Engineer: How does a binder grip exposed hydrophobic side chains when charged ones lie right beside them? That is the problem at this site on a thioredoxin family protein from Chloroflexota, and our binder is a nanobody.

Target sequence: MDTVQVVQIVGAPVACADGVKDVWRDIAGMAQTQLQRRFGSRVRVEYFDLFDPDCPSLPSEARLPVVFVNGHLFSSGGKISIPAIRKHLEIGASPSALSTP

Starting nanobody: QVQLQESGGGLVEAGGSLRLSCLGSGLTVSRTAMGWFRQAPGKEREFVASIRPGGGSTNYADSVKGRFTISRDNAKNTVYLQMSSLKPEDTAVYYCAGVDPYQQAVWGQGTQVTVSS

This is the structural model for those sequences.
């Protein structure tokens, strides 16, 4: 009945003068909070950096950050748009998704 | 500009050993996460090993644990992959990767490793 939707975000840490920063991980945390507030346990957000052993395979010439939704490329490069992800998930969860295109 | 150059690939018999090198230019390998990936024909590129800056924490794919070792030589600005107990399924193009200041992956051109049975 209920399929958990999975958002995977791939980034990379950046070496700075003060150490290593991982801005994309922070944004993934905000996405988890916001999307779970809207969808509850029916959505899971996972973050990987490029060097995590479990990181999803990236398309050729993908630019970070990369976002996958349910195993499909959603975005590559630019900013991560939590509202765009939420809207995409709403379409996939809507009863109207059962109607003819 | 930031560049990574792999070397040390070649043909080796199963059970043999090979050491790959990755020379960095325009980035300091000790200050960024570095890794090795590989891609066999018709397959997706897969993670092999990584090494983090500072203490040099390492990670390995399950398929290579105990056989491969990643290391670096800061004086030579070089990352190594020591491969032992090689198997035909290790045959692939091996790529070195790092991260540039603009948060993008930097990849080398690759070096071919072929393990004959």
């Amino acid at each position: 009945m209920d399929t958990v939707q999975v958002v995977q975000i791939v980034g990379a840490p950046v070496a700075c003068a003060d150490g290593v920063k991982d801005v994309w991980r922070d944004i993934a945390g905000m996405a988890q909070t916001q999307l779970q507030r809207r969808f509850g346990s029916r959505v899971r957000v996972e973050y990987f950096d490029l060097f995590d052993p479990d990181c999803p395979s990236l398309p050729s010439e993908a630019r970070l950050p990369v976002v996958f939704v349910n195993g499909h490329l959603f975005s590559s490069g630019g900013k991560i748009s939590i509202p765009a992800i939420r809207k995409h998930l709403e379409i996939g969860a809507s009863p109207s998704a059962l109607s003819t295109p | 500009q930031v560049q990574l150059q792999e070397s040390g690939g070649g043909l080796v018999e199963a059970g043999g050993s090979l050491r790959l090198s990755c020379l960095g230019s325009g980035l300091t390998v000790s200050r960024t996460a570095m890794g090795w990936f590989r891609q066999a024909p018709g397959k997706e590129r897969e993670f092999v090993a990584s090494i983090r800056p500072g203490g040099g924490s390492t990670n390995y794919a399950d398929s290579v644990k105990g056989r491969f070792t990643i290391s670096r030589d800061n004086a030579k600005n070089t990352v190594y992959l020591q491969m032992s107990s090689l198997k035909p399924e290790d045959t692939a193009v091996y790529y070195c990767a790092g991260v540039d200041p603009y948060q993008q992956a930097v990849w080398g051109q690759g070096t071919q490793v072929t393990v004959s049975s």

Analyst: Every structure and outcome here is computed, not measured. Numbering runs sequentially along each chain, with no antibody scheme. At the start, binder A33, F37, F47, A97 and V99 surround target F51. In CDR2, binder R52 forms salt bridges with target D49 and D52, while CDR3 reaches target V14, W24 and L64.

Engineer: Binder S50, in CDR2, touches target F51 and hydrogen-bonds to its backbone. Is S50->R better, worse or the same?

Analyst: Predicted to be worse. Arginine keeps the F51 contact and pairs with target D49 and D52, but the backbone bond goes, as do hydrogen bonds from binder E44 and Q104. Binder R52 also ends up near the like charge of target R25. These costs may outweigh the new salt bridges.

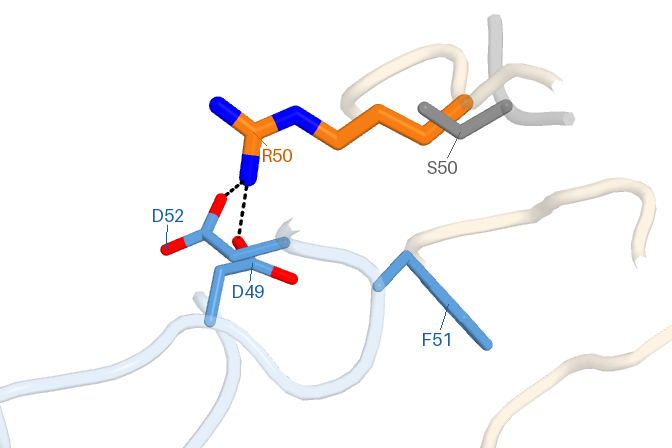
S50->R beside target D49, F51 and D52, with the old side chain gray, the new one orange and target residues blue. Here and below, any dashes link polar atoms that lie close in one sampled model; only those that persist from model to model count as bonds in the text.

Engineer: I'm worried that S50->R with R52->Y might wreck binding, given R52's salt bridges. Should I be?

Analyst: Yes, binding is predicted to worsen. Tyrosine touches target P13 and hydrogen-bonds to target D49, but neither swapped position forms a salt bridge, which is probably the cost.

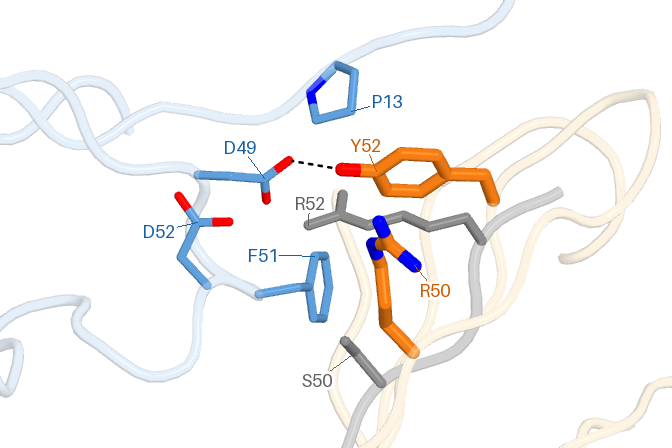
R52->Y and S50->R near target P13, D49, F51 and D52.

Engineer: Binder A33, in CDR1, rests against target F51. Does A33->Y make the nanobody less sticky?

Analyst: Yes, less sticky in the prediction. The model cannot place this design reliably, so crowding by the large ring is only a guess.

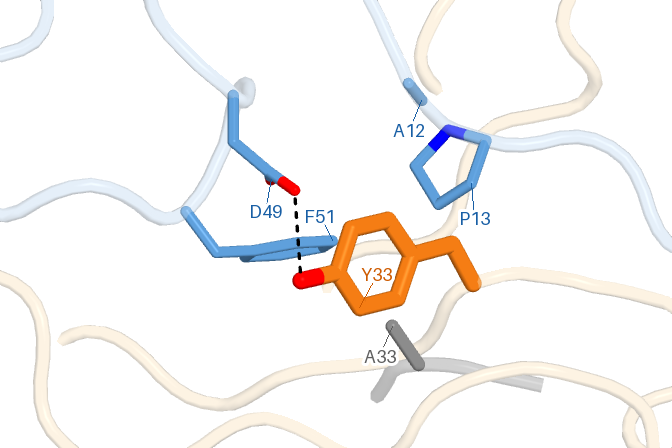
A33->Y with target A12, P13, D49 and F51.

Engineer: Binder D100, in CDR3, has no consistent contact with the target. Imagine a design differing only by D100->A. How would its affinity compare?

Analyst: Its predicted affinity is lower than the starting design's. No dependable binding arrangement emerges, and the contacts don't explain why.

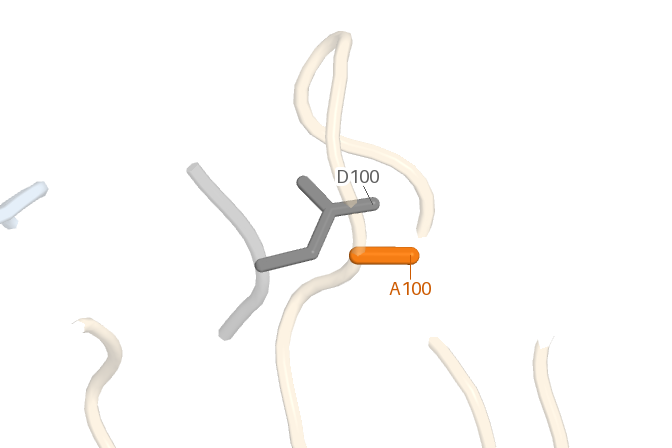
D100->A, with no target residue close enough to draw.

Engineer: True or false: S50->L, replacing the serine that bonds to target F51, would favor binding.

Analyst: False; it is predicted to disfavor binding strongly, and the docking is uncertain. Leucine can neither keep serine's hydrogen bond nor compensate with a salt bridge, which may explain it.

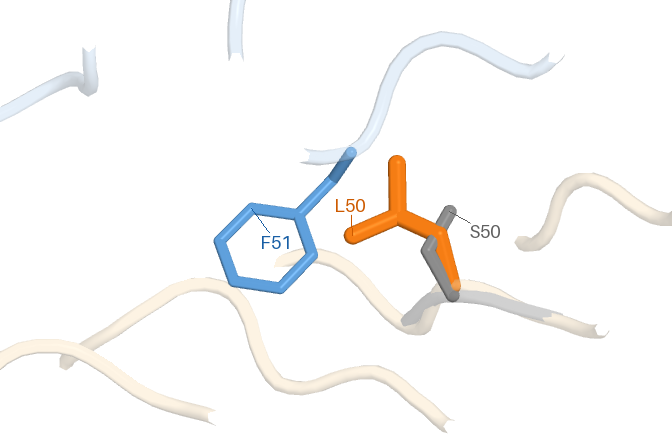
S50->L beside target F51, with the variant laid onto the earlier design's pose.

Engineer: Take S50->R with Y102->D, Q103->F and A105->V in CDR3. Binder Y102 has no regular contact, Q103 touches target V14 and W24, and A105 grazes target L50 and L64. What is that likely to do?

Analyst: Likely enhance binding, and this becomes the best design so far. The nanobody shifts position. Its R50 pairs with target D49 and D52, though its R52 lets go of D52, and its D102 makes a backbone hydrogen bond with target R63. Binder F103 lies against target V14, W24 and L64, and binder V105 against target L50 and L64. Their backbones bond to those of target L64 and A62, respectively.

Hydrophobic burial beside paired backbones is a plausible reason, but no single swap can take the credit. All four carry forward.

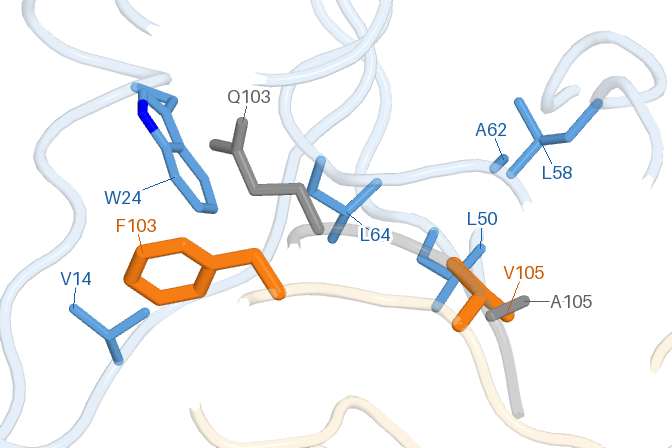
Q103->F and A105->V among target V14, W24, L50, A62 and L64, with the old binder laid onto the new pose.

Engineer: With binder F103 against target V14, W24 and L64, is F103->L better, worse or the same?

Analyst: Worse, by prediction. Leucine keeps W24, L64 and the backbone bond but no longer reaches V14. The broader aromatic ring probably covers this patch better.

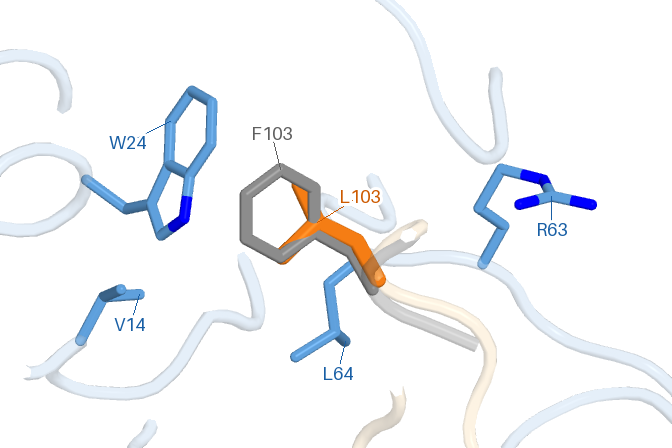
F103->L with target V14, W24, R63 and L64.

Engineer: Should I worry about F103->W with G35->A, P53->D and G54->P? Binder G35 skims target F51, P53 meets target P13 and V20, and G54 just brushes V20.

Analyst: Yes, weaker binding is expected. Tryptophan keeps phenylalanine's contacts and alanine settles against F51, but binder positions 53 and 54 disengage, and binder V105 loses target L64. The fault could lie in CDR2, so tryptophan's own effect is unknown.

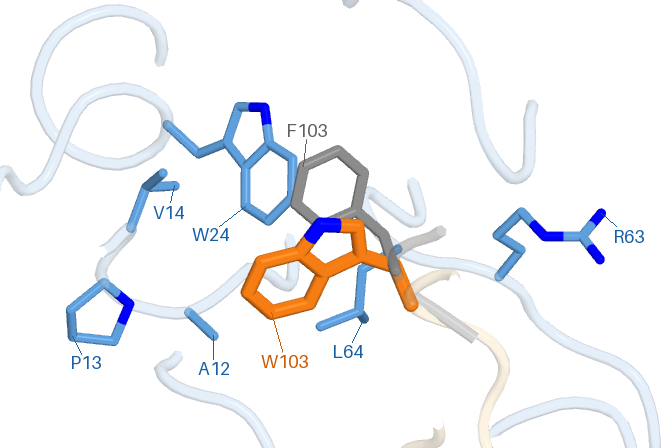
F103->W near target P13, V14, W24 and L64.

Engineer: Binder D102 has its backbone bond with target R63, and F103 covers the hydrophobic patch. Do D102->N and F103->G reduce stickiness?

Analyst: Yes, the modelled design is less sticky. Both positions keep their backbone bonds, but glycine leaves the patch bare, a likely cost. Binder V105 also loses its bond to target A62, and binder R50 its salt bridge to target D52.

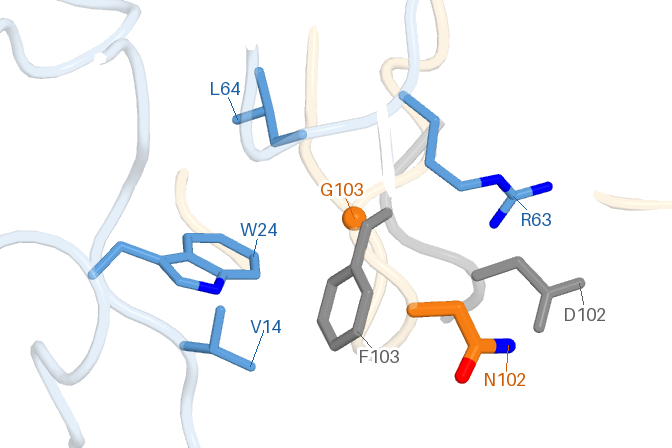
F103->G and D102->N near target V14, W24, R63 and L64.

Engineer: Imagine G98->D, where CDR3 grazes target F51, together with F103->E on that patch. How would affinity compare?

Analyst: Predicted affinity is far lower, with no trustworthy placement. Both swaps put acids by hydrophobic surface, where shedding water is costly, so either could be responsible.

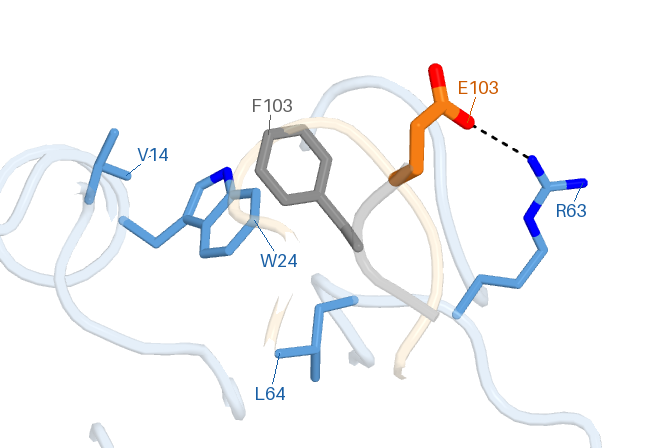
F103->E with target V14, W24, R63 and L64.

Engineer: Binder D100 still has no lasting target contact. True or false: D100->A favors binding in the best design so far.

Analyst: True, in the prediction, and it carries forward. Alanine makes no steady contact either, but binder D102 gains a salt bridge with target R63. Removing a nearby negative charge may help the loop settle. The same swap hurt the starting design, which lacked D102, so its effect seems to depend on context.

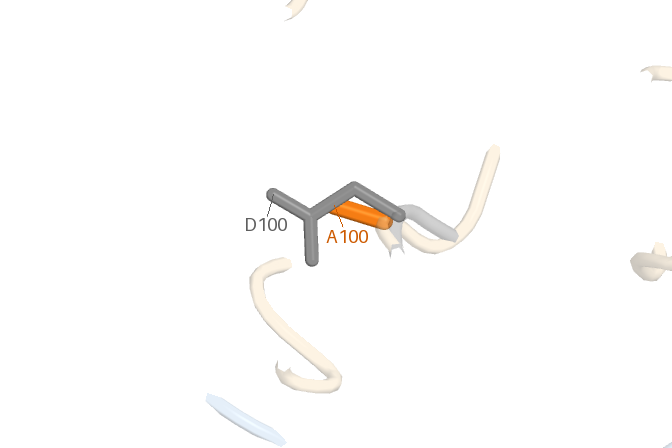
D100->A, with no target residue within drawing range.

Engineer: In this updated design, binder F103 contacts target W24 and L64. What is F103->L likely to do now?

Analyst: Likely diminish binding. Leucine has the same partners and backbone bond, so the contacts alone don't explain it. A flat ring may simply fit against tryptophan more closely.

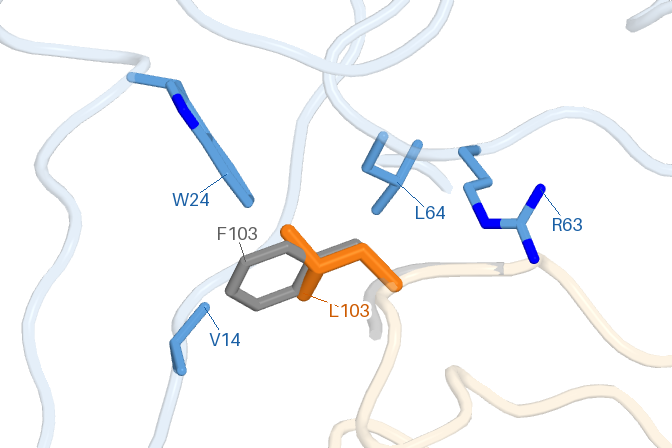
F103->L beside target V14, W24, R63 and L64.

Engineer: Binder P53 nestles against target P13 and V20. Is P53->D on its own better, worse or the same?

Analyst: It is predicted to be worse. Aspartate loses P13 and only skims V20, although binder F47 picks up target D52. This nonpolar spot presumably suits a compact ring better than a charge.

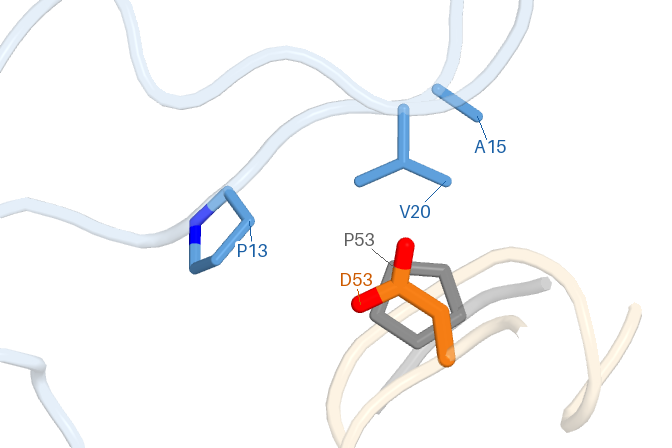
P53->D near target P13, A15 and V20.

Engineer: Should I worry about changing that proline with P53->F, plus G98->K at the edge of target F51?

Analyst: Yes, binding is expected to decline. Phenylalanine reaches target A15 and V20 but not P13, and lysine finds no stable partner. Despite gains in the framework, binder R52 loses target P13 and binder A97 loses target F51. Added bulk at either position may disturb the fit.

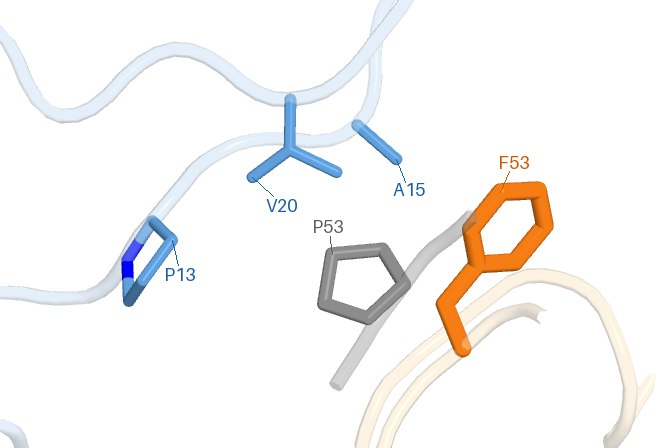
P53->F near target P13, A15 and V20.

Engineer: In CDR1, binder A33 touches target F51 and M34 hardly does. Do A33->E and M34->I make the design less sticky?

Analyst: No, it is predicted to become stickier, and both swaps join the best design so far. Glutamate contacts target P13 as well as F51, while isoleucine stays marginal. The added contact may outweigh glutamate's proximity to the like charge of target D49, but neither swap appears alone.

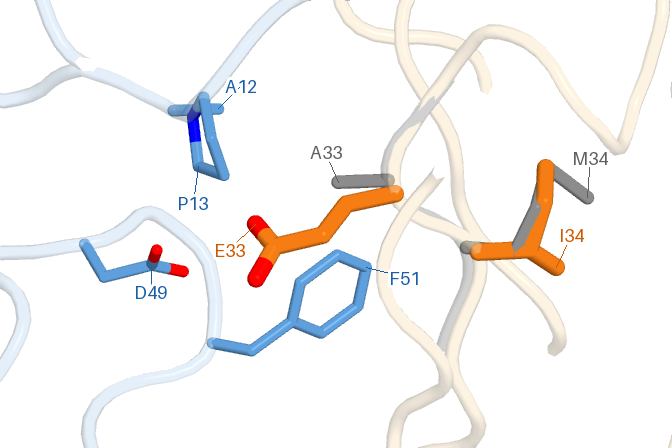
A33->E and M34->I near target A12, P13, D49 and F51.

Engineer: Imagine F103->I with V105->P. Those binder residues cover target W24, L50 and L64 and bond to the backbone of target L64 and A62. How would affinity compare?

Analyst: Much lower affinity is predicted. Isoleucine only brushes target R63 and L64, proline keeps just target L50, and both backbone bonds disappear. Proline has no amide hydrogen to donate, which may undo the pairing, though isoleucine could share the blame.

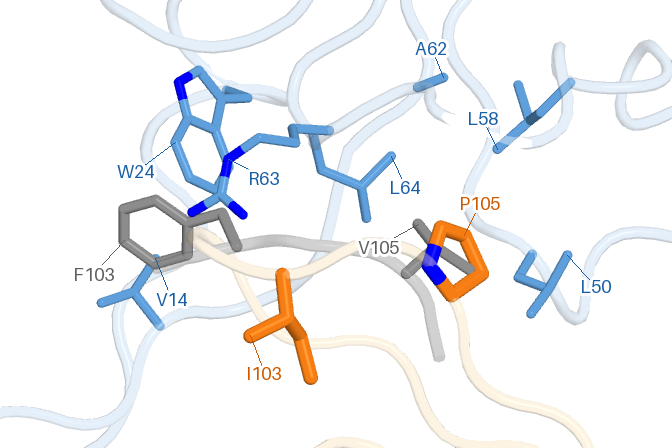
F103->I and V105->P among target W24, L50, A62, R63 and L64.

Engineer: Binder R50 pairs with target D49 and touches target F51. True or false: R50->I would favor binding.

Analyst: False; the prediction goes against it. Isoleucine keeps F51 but loses the salt bridge. Like the earlier leucine, it suggests that hydrophobic contact alone is insufficient here.

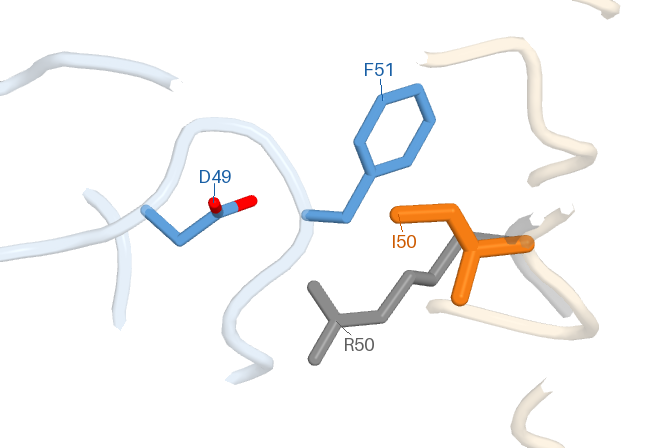
R50->I beside target D49 and F51.

Engineer: What are R52->G, G54->L, V99->S and V105->L likely to do together? Binder R52 pairs with target D49 and touches target P13, G54 skims target V20, V99 meets target L64, and V105 meets target L50 and L64.

Analyst: Likely diminish binding sharply. Binder L54 reaches target A15, G19 and V20, and binder L105 adds contact with target L58 and A62. But glycine gives up R52's interactions, and serine scarcely reaches L64. Those losses probably dominate, though no swap is isolated.

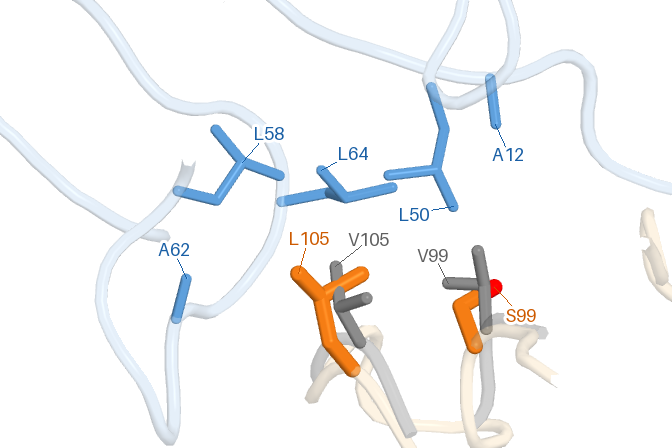
V105->L and V99->S near target A12, L50, L58, A62 and L64.

Engineer: Which design is best overall?

Analyst: The one carrying A33->E, M34->I, S50->R, D100->A, Y102->D, Q103->F and A105->V. It is predicted to bind far better than the start, with moderate confidence in its interface.

Final nanobody: QVQLQESGGGLVEAGGSLRLSCLGSGLTVSRTEIGWFRQAPGKEREFVARIRPGGGSTNYADSVKGRFTISRDNAKNTVYLQMSSLKPEDTAVYYCAGVAPDFQVVWGQGTQVTVSS

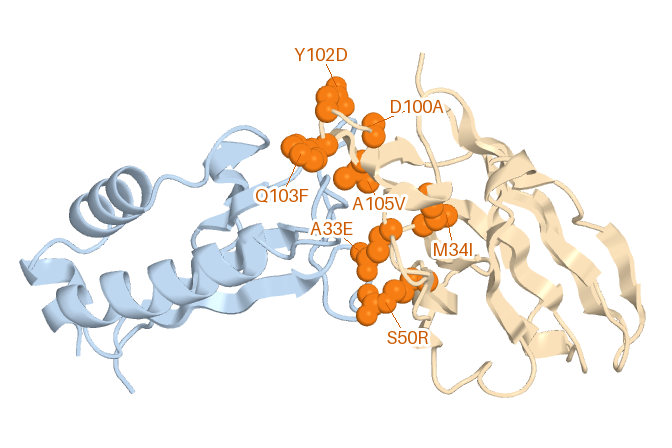
The whole final complex, with the target pale blue, the binder pale orange and side chains that differ from the start as orange spheres.

Engineer: So what does this target want from a binder?

Analyst: The predictions favor covering two hydrophobic areas and pairing the acid beside one of them. Target F51 is enclosed by binder E33, F37, F47, R50 and A97. Target W24, L50 and L64 take hydrophobic CDR3 side chains: phenylalanine at binder 103 and valines at 99 and 105, with backbone bonds from positions 102, 103 and 105. Target D49 takes arginines at binder 50 and 52, although R50 appears in an improved design only alongside the CDR3 swaps. Target P13 and V20 suit proline at binder 53.

In the binder, the predictions argue against leucine at 103, aspartate at 53, tyrosine at 33, and leucine or isoleucine at 50. Less certainly, since they come with other swaps, they disfavor removing R52, proline at 105, charges at 98, and glycine, isoleucine or glutamate at 103. Alanine at 100 is favored only in the remodelled CDR3, so each swap needs judging in the design that will carry it.